Nanobody variants against a putative bacterial antitoxin

The target is the antitoxin component of a putative bacterial toxin-antitoxin system, or possibly one domain of it: MTAEMQALISYRVEQADEALDSAQSLLERGNYRSVVNRAYYAMFYVVLALLAPMKQQTSRHAWVMTLFDRDFVKMGVFGKDFSRWLHEAFNLRQRSDYQELFTVPVEDAQTVLEHAQQFVAGVKTHITSQLSTSDAGD

The starting binder is a nanobody (VHH) of 115 residues: EVQLVESGGGLVQTGDSLRLSCAASGSGFELMTFAWFRQAPGKQRELVARVGFLNVTTYADFAKVRFTISRDTAKQTVYLQMSSLRPEDTAVYYCAVKFLGRSYWGQGTQVTVSS

Predicted complex (target, then binder):
């Protein structure tokens, strides 16, 4: 793996970690709509890190979710819960953005943040295991 | 839950070297972002150095040449190697971790550099 690829992966993971930091702070402040936004983006960014070695450098949300489902969830790398959590967070964020009077209950904000935390941890663990295996192959 | 224990502080002379250690408990060590911060009396806490995912490091300007952050996953320990110490490096040094949106701090270790 090239130094440029490692830098891109690290940058995307940093974006995911920063989004989780923001989501936690927003939850403590009672801004539940923004928790959903940041939790979704934490998952989105870590998927971008996951996709970087596949030379699929798209920021289109629908395509990113399609690739994640096709190449990782369908292939058994991650369980169905990860796909469900990503899609549910995307849909909840869309509703929050487009429905002026839509409110996010605290329980939903807590749940999406917990899902995002597990998702980010699971994907980061997979990335480290793949990089270790790749290095051994060289 | 992450617990952090710093060690290695003490009284040293200008020009000396010192290595600080931060032992971390809990699972997920390789997923954590570690940082050293310092706080001199009457001053705000400031970043010294940081090591994140895939060992990407960042240094404050004053630390770029003289200090090195590293980590040892097998020992679950993060180090700050400090060289060419100066009296202005006198501070309490804190180990910090960010992990999945939560922050954890050690109790700090005193470094005193005499002339």
């Amino acid at each position: 793996m090239t130094a440029e690829m490692q830098a891109l992966i690290s940058y995307r993971v940093e974006q995911a970690d920063e989004a989780l930091d923001s989501a936690q702070s927003l939850l403590e402040r009672g801004n539940y709509r923004s928790v959903v936004n940041r939790a979704y983006y934490a998952m989105f960014y870590v998927v971008l890190a996951l996709l970087a070695p596949m030379k699929q450098q798209t920021s289109r949300h629908a395509w990113v979710m399609t690739l994640f489902d096709r190449d990782f969830v369908k292939m058994g790398v991650f369980g169905k819960d990860f796909s469900r959590w990503l899609h549910e967070a995307f849909n909840l964020r869309q509703r929050s953005d487009y429905q002026e009077l839509f409110t996010v209950p605290v329980e939903d904000a807590q749940t999406v943040l917990e899902h995002a935390q597990q998702f980010v941890a699971g994907v980061k663990t997979h990335i480290t295991s793949q990089l270790s295996t790749s290095d051994a192959g060289d | 839950e992450v617990q952090l224990v710093e060690s290695g502080g003490g009284l040293v002379q200008t020009g000396d070297s010192l290595r600080l250690s931060c032992a971390a408990s809990g699972s997920g060590f390789e997923l954590m972002t570690f940082a050293w911060f310092r706080q001199a009396p009457g001053k705000q806490r400031e970043l010294v150095a940081r090591v994140g995912f895939l060992n990407v490091t960042t240094y404050a300007d004053f630390a770029k040449v003289r200090f090195t952050i590293s980590r040892d996953t097998a020992k679950q320990t993060v180090y700050l190697q400090m060289s060419s110490l100066r009296p202005e490096d006198t501070a309490v040094y804190y180990c910090a971790v960010k992990f999945l949106g939560r922050s954890y701090w050690g109790q700090g270790t005193q470094v005193t550099v005499s002339s």

Numbering is sequential along each chain, with no antibody scheme. Structures are modelled, and every effect on binding is a computed judgment of the interface, not a measurement.

The site lies on the target's helices, from Gln6 to Gln24 and from Gln117 to Leu131. It combines nonpolar side chains such as Val13, Ile127 and Leu131 with an acidic strip of Glu14, Asp17, Glu18 and Asp21. The nanobody meets it with Leu31 in CDR1, Phe53 and Leu54 in CDR2, and Lys98 and Leu100 in CDR3. Each variant is compared with the reference, the best design up to that point, which is initially the starting nanobody.

The first variant has proline in place of Leu31 and valine in place of Leu100. Leu31 rests against the target's Ala121 and Lys124, and Leu100 against its Gln117 and Ala121, with backbone hydrogen bonds to Lys124 and Gln117 respectively. With these replacements, predicted binding weakens sharply. The nanobody can no longer be placed reliably. Proline restricts the backbone and valine has less reach than leucine, so either could be responsible.

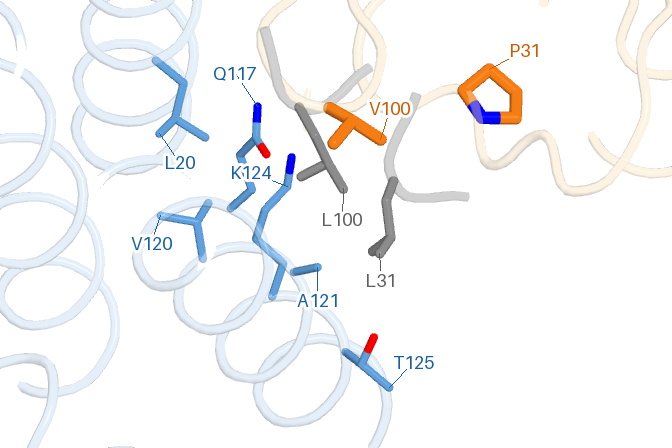
Proline at 31 and valine at 100 near the target's Gln117, Ala121 and Lys124, with old side chains in gray, new ones in orange and target residues in blue. Only one of the repeated predictions is pictured each time, with dashes for its possible hydrogen bonds; the text follows the consensus of the predictions, so the two can differ.

The next variant puts tyrosine in place of Leu31, beside the target's Ala121 and Lys124, and lysine in place of Arg102, which only grazes the target's Asp21 and Gln24. Incorporating the pair is expected to reduce affinity greatly. No dependable binding position emerges. Lysine keeps the charge at a marginal contact, so the bulky ring at 31 is the likelier cause.

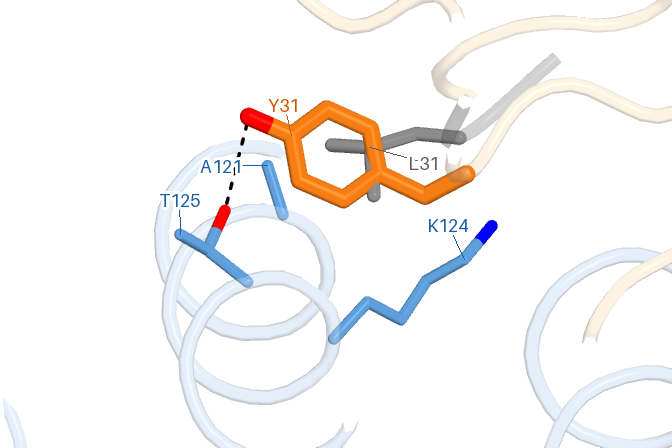
Tyrosine in place of Leu31, with the target's Ala121, Lys124 and Thr125.

A variant with arginine in place of Leu31 and tyrosine in place of Phe53 alters two neighbors of the target's Lys124. Phe53 also lies against the target's Val13 and Ile127. This variant is predicted to be much the weaker binder, and its position is uncertain. Arginine may be repelled by Lys124, and the tyrosine hydroxyl may fit poorly among nonpolar side chains.

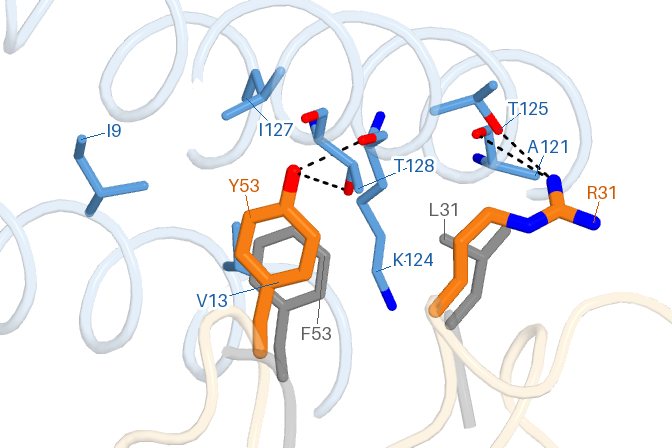
Arginine at 31 and tyrosine at 53, with the target's Val13, Ala121, Lys124 and Ile127.

Asparagine in place of Leu31, again at the target's Ala121 and Lys124, comes with leucine in place of Val56, which brushes the target's Ser10. The combination is computed to be strongly unfavorable for binding and yields no settled complex. Asparagine is close to leucine in size but polar, which suggests that nonpolar character matters at 31, although position 56 may contribute.

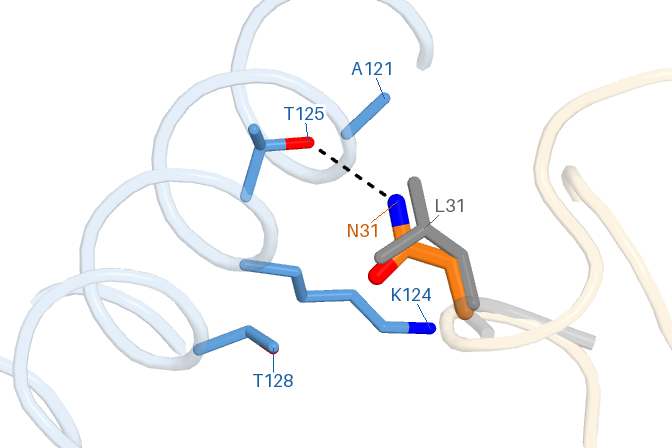
Asparagine in place of Leu31, with the target's Ala121, Lys124, Thr125 and Thr128.

Arginine in place of Leu31 returns, now with glutamate in place of Phe53. The original residues together cover the target's Val13, Ala121, Lys124 and Ile127. With both replaced, modelled binding falls steeply, and the nanobody has no clear placement. Glutamate could in principle pair with Lys124, but two charges are probably poor substitutes for hydrophobic contact here.

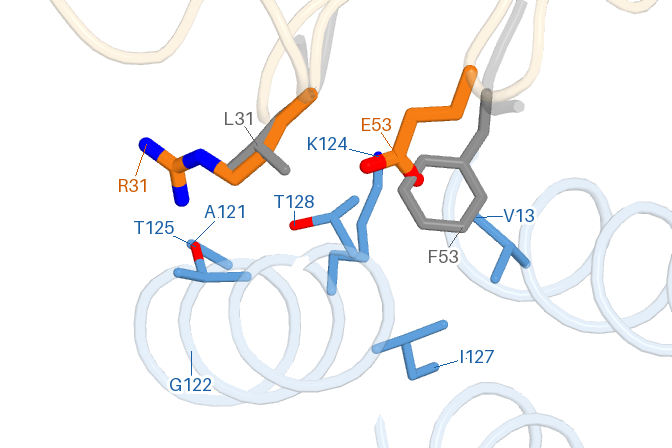
Arginine at 31 and glutamate at 53, laid onto the reference pose, with the target's Val13, Lys124 and Ile127.

Another variant has tyrosine in place of Glu30 and serine in place of Gly101. Glu30 just reaches the target's Thr128, and Gly101 skims its Leu20, Asp21 and Gln24. Incorporating these is predicted to cut affinity severely, leaving the pose unresolved. Such light contacts do not explain the loss. Possibly position 101 has no room for a side chain, or the loop needs the backbone freedom of glycine.

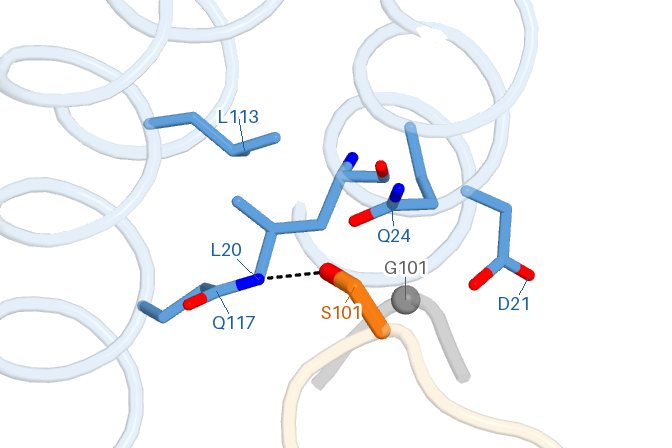
Serine in place of Gly101, with the target's Leu20, Asp21, Gln24 and Gln117.

The variant with serine in place of Gly28 and aspartate in place of Asn55 changes residues that have no persistent contact with the target. It is predicted to bind about as well as the reference, which is kept. Neither new residue engages the target, which probably explains the tolerance.

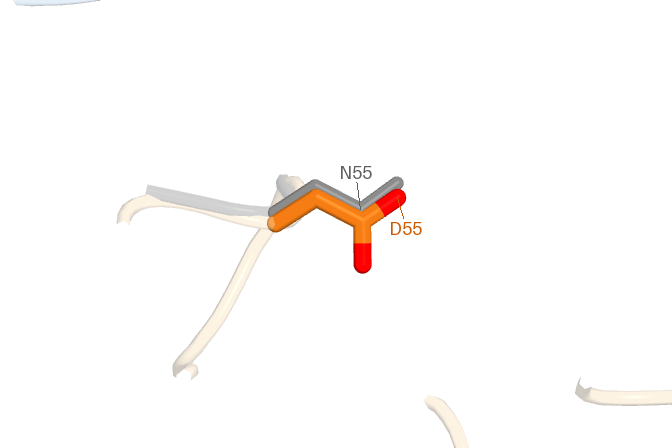
Aspartate in place of Asn55, with no target residue close enough to draw.

Histidine in place of Arg102 changes a residue that only lightly meets the target's Asp21 and Gln24. The replacement is computed to be favorable for binding, and this variant becomes the reference. His102 settles against Gln24. A compact polar ring probably suits the glutamine amide better than a long, mobile arginine does.

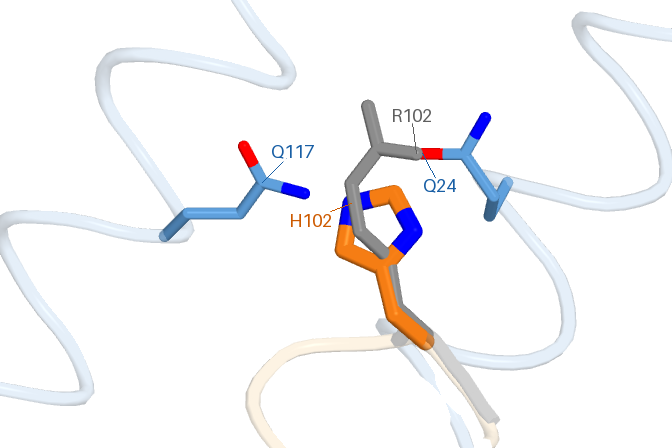
Histidine in place of Arg102, with the target's Gln24 and Gln117.

On this reference, isoleucine in place of Arg50 is paired with tyrosine in place of Phe53. Arg50 forms a salt bridge with the target's Glu14, while Phe53 sits against its Val13, Lys124 and Ile127. With these replacements, predicted binding is far weaker. The nanobody adopts a different pose, in which Ile50 meets the target's Tyr98, and Tyr53 contacts its His87 and Asn91, hydrogen bonding to the histidine. Losing the salt bridge, adding the hydroxyl, or both may make the original site less attractive.

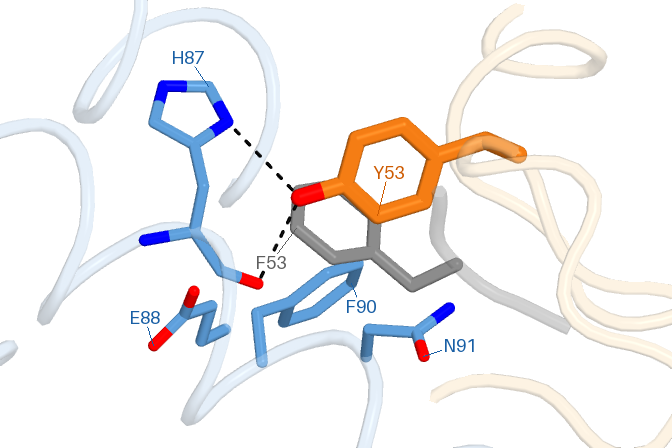
Tyrosine in place of Phe53 near the target's His87 and Asn91, with the old binder laid onto the new pose.

The next variant has lysine in place of Met32, which makes no lasting target contact, and arginine in place of Lys98, which forms a salt bridge with the target's Asp21. Incorporating both is expected to boost affinity, and both are carried into the new reference. Arg98 lies against Asp21 and forms salt bridges with it and with Glu14, while Lys32 stays clear of the target. Arginine's broad charged group seems well suited to spanning the acidic strip, though its effect is not separated from that of Lys32.

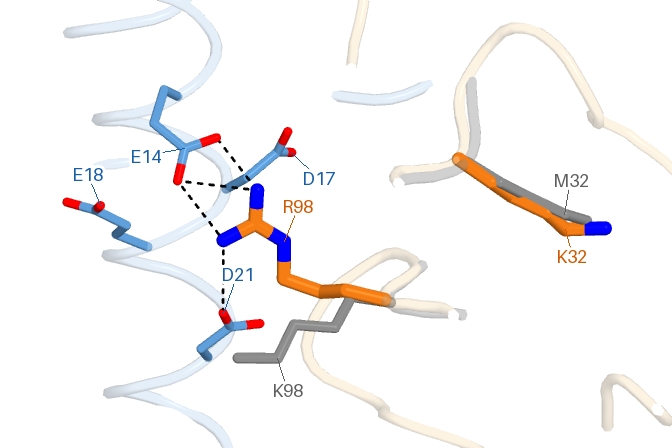
Lysine at 32 and arginine at 98, with the target's Glu14, Asp17, Glu18 and Asp21.

A variant with tryptophan in place of Phe53 and threonine in place of Leu54 is built from that reference. Here Phe53 contacts the target's Val13, Lys124, Ile127 and Thr128 and makes a backbone hydrogen bond to its Ser10, while Leu54 lies against its Ile9 and Leu131. The variant is modelled as a far weaker binder, with no trustworthy pose. Tryptophan may be too large for the space, and threonine too short and polar for its aliphatic neighbors.

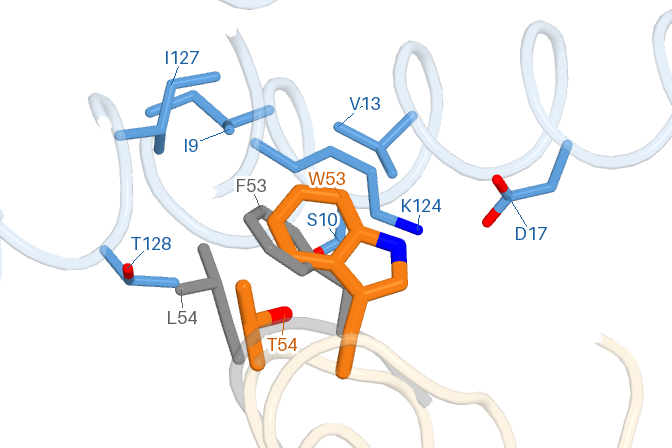
Tryptophan at 53 and threonine at 54, laid onto the reference pose, with the target's Ile9, Val13, Lys124 and Ile127.

Histidine in place of Arg50 alters a residue that, in the current reference, no longer holds a consistent contact with the target. The replacement is predicted to be highly unfavorable for binding. His50 makes no regular contact either, but the binder's Leu100 loses its side-chain contacts with the target's Leu20 and Gln117. The effect appears indirect: Arg50 may support the loops or supply positive charge near the acidic strip.

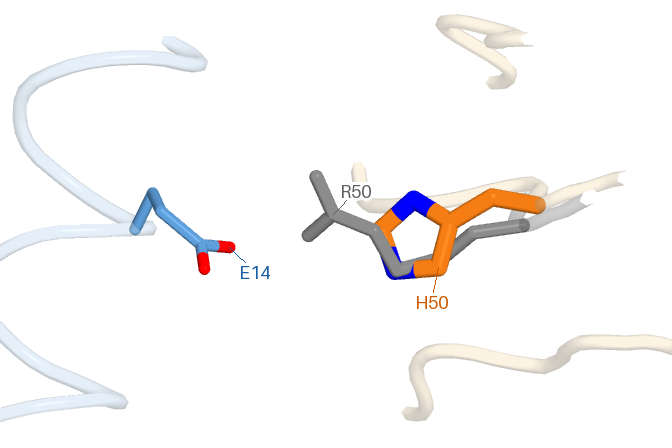
Histidine in place of Arg50, with the target's Glu14.

Phenylalanine in place of Gly52 adds a ring where the reference has no stable target contact. With it, predicted binding holds steady, and the replacement is not kept. Phe52 leans on the target's Glu14, and the binder's Arg98 gains contact with the target's Asp17. There seems to be room for the ring, but a nonpolar group may gain little beside a carboxylate.

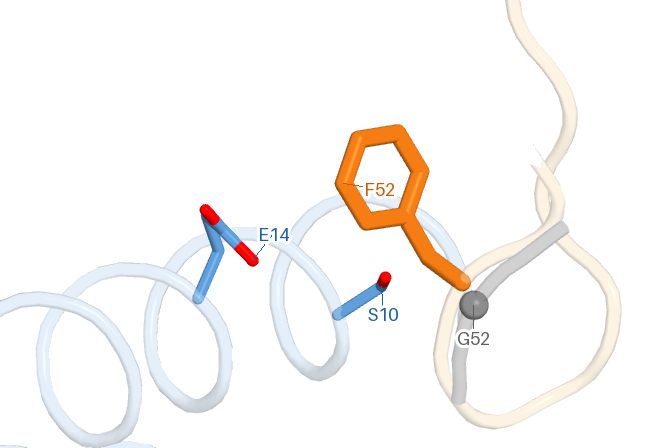
Phenylalanine in place of Gly52, with the target's Ser10 and Glu14.

Aspartate in place of Gly101 changes the residue that passes lightly over the target's Leu20, Asp21 and Gln24. Incorporating it is expected to reduce affinity drastically, and the complex becomes ill defined. Repulsion from Asp21 is plausible, but crowding or loop strain would also account for the earlier variant with serine here.

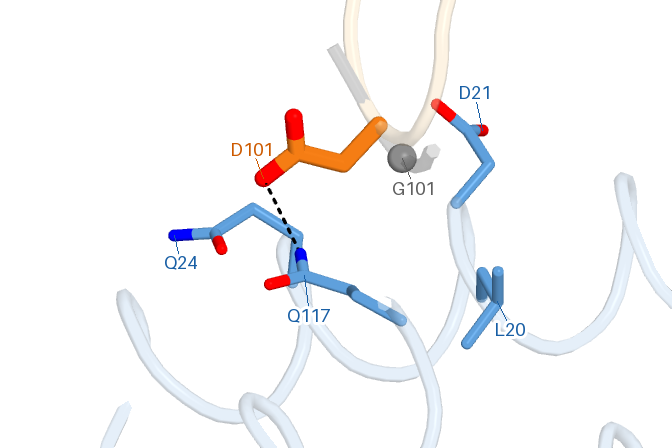
Aspartate in place of Gly101, with the target's Leu20, Asp21, Gln24 and Gln117.

The variant with glycine in place of Phe53 and asparagine in place of Arg98 changes both the ring beside the target's Val13 and Ile127 and the salt bridges to its Glu14 and Asp21. It is computed to be much weaker than the reference and finds no definite position. Hydrophobic contact and charge pairing are removed together, so their shares of the loss are unknown.

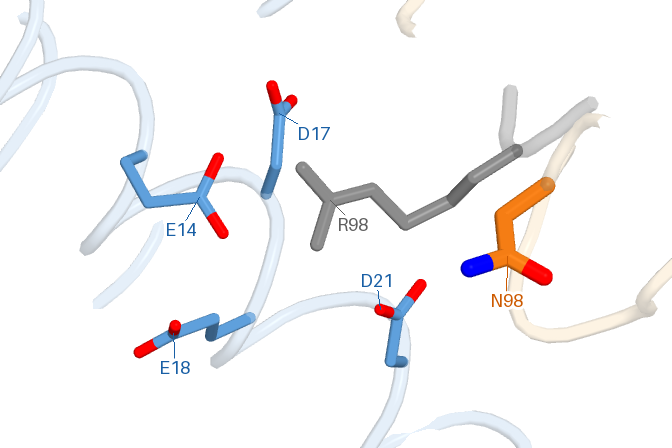
Asparagine in place of Arg98, laid onto the reference pose, with the target's Glu14, Asp17 and Asp21.

Aspartate in place of Gly101, next to the target's Leu20, Asp21 and Gln24, is now combined with arginine in place of His102, which rests on Gln24. The pair is predicted to be very unfavorable for binding, and the pose is again uncertain. Aspartate alone gives a similar result, so restoring the neighboring positive charge apparently does not compensate.

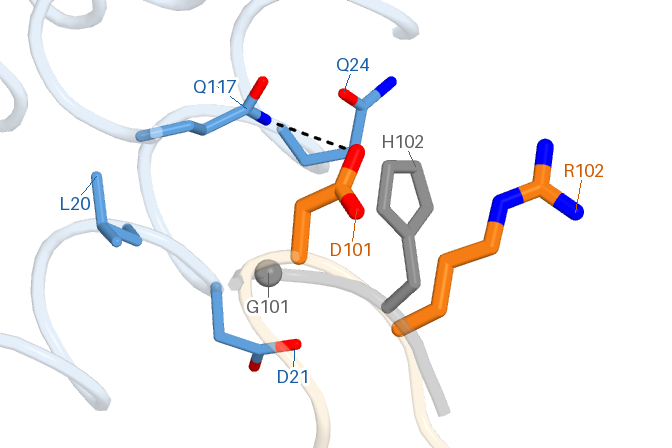
Aspartate at 101 and arginine at 102, with the target's Leu20, Asp21, Gln24 and Gln117.

Aspartate in place of Gly28 comes with tryptophan in place of Phe99. Neither original residue touches the target consistently. With these replacements, predicted binding improves, and the variant becomes the reference. Trp99 reaches the target's Ala121, while Asp28 remains out of contact. The binder's Leu31 trades Ala121 for the target's Thr125, and its Leu100 loses contact with the target's Leu20. The larger ring probably fills space above the small alanine, although Asp28 may also contribute.

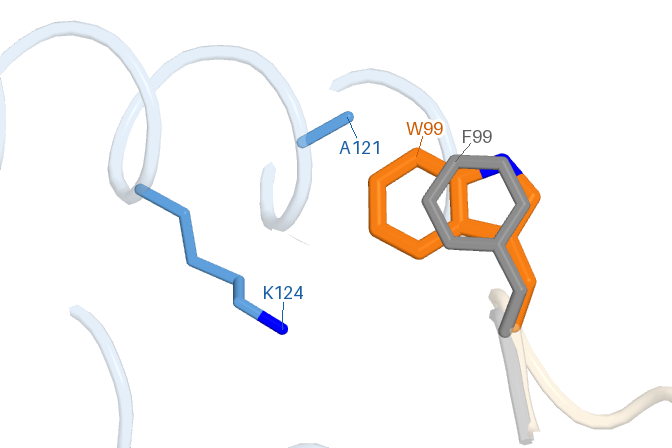
Tryptophan in place of Phe99, with the target's Ala121 and Lys124.

Isoleucine in place of Leu54 is paired with proline in place of Leu100. Leu54 contacts the target's Ile9 and Leu131, and Leu100 contacts its Gln117 and Ala121, with a backbone hydrogen bond to Gln117. Incorporating the two is expected to lower affinity greatly, and no reliable pose remains. Proline lacks an amide hydrogen and may distort CDR3, making it the likelier cause, but isoleucine's different branching could also matter.

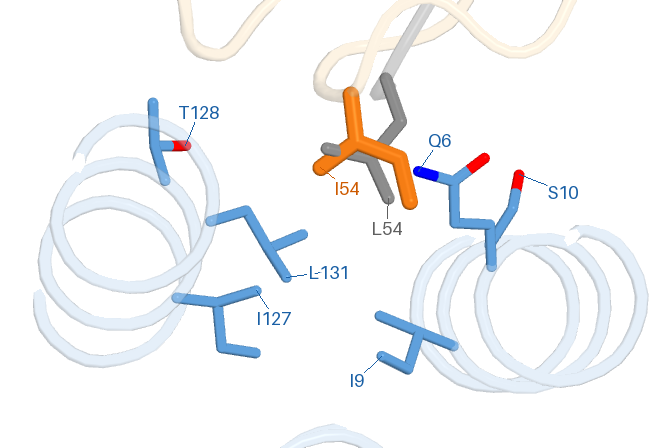
Isoleucine in place of Leu54, with the target's Ile9, Ile127, Thr128 and Leu131.

The best design overall carries Asp28, Lys32, Arg98, Trp99 and His102. It has a confidently modelled interface and is predicted to bind far better than the starting nanobody: EVQLVESGGGLVQTGDSLRLSCAASGSDFELKTFAWFRQAPGKQRELVARVGFLNVTTYADFAKVRFTISRDTAKQTVYLQMSSLRPEDTAVYYCAVRWLGHSYWGQGTQVTVSS

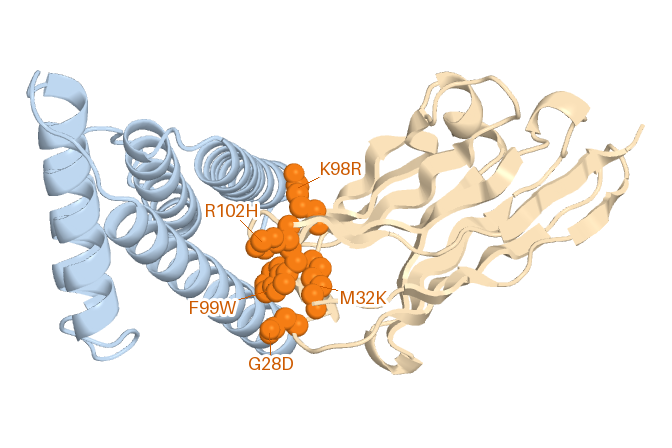
The final complex, with the target in pale blue, the binder in pale orange and the side chains that differ from the start as orange spheres.

Against this target, the predictions favor a hydrophobic core with polar contacts beside it. The binder's Phe53 sits against the target's Val13, Lys124, Ile127 and Thr128, and its Leu54 against the target's Ile9 and Leu131. The binder's Leu31 and Leu100 add nonpolar contact and backbone hydrogen bonds at the target's Lys124 and Gln117 respectively. Every variant that changes one of these core residues is predicted to bind far worse, though each carries a second replacement, so the individual requirements are inferred.

In CDR3, the predictions favor arginine at 98, which in the final model forms salt bridges with the target's Glu14, Asp17 and Asp21. They also favor a large aromatic at 99 over the target's Ala121, and histidine at 102, which now hydrogen bonds to the target's Gln24. Only the histidine's benefit is shown by a single replacement. Arg50 and Gly101 are best retained despite their sparse direct contacts, while positions 28, 52 and 55 appear more tolerant. The changes to avoid, by these predictions, are polar, charged or bulkier residues in the core, proline at 31 or 100, and a side chain at 101.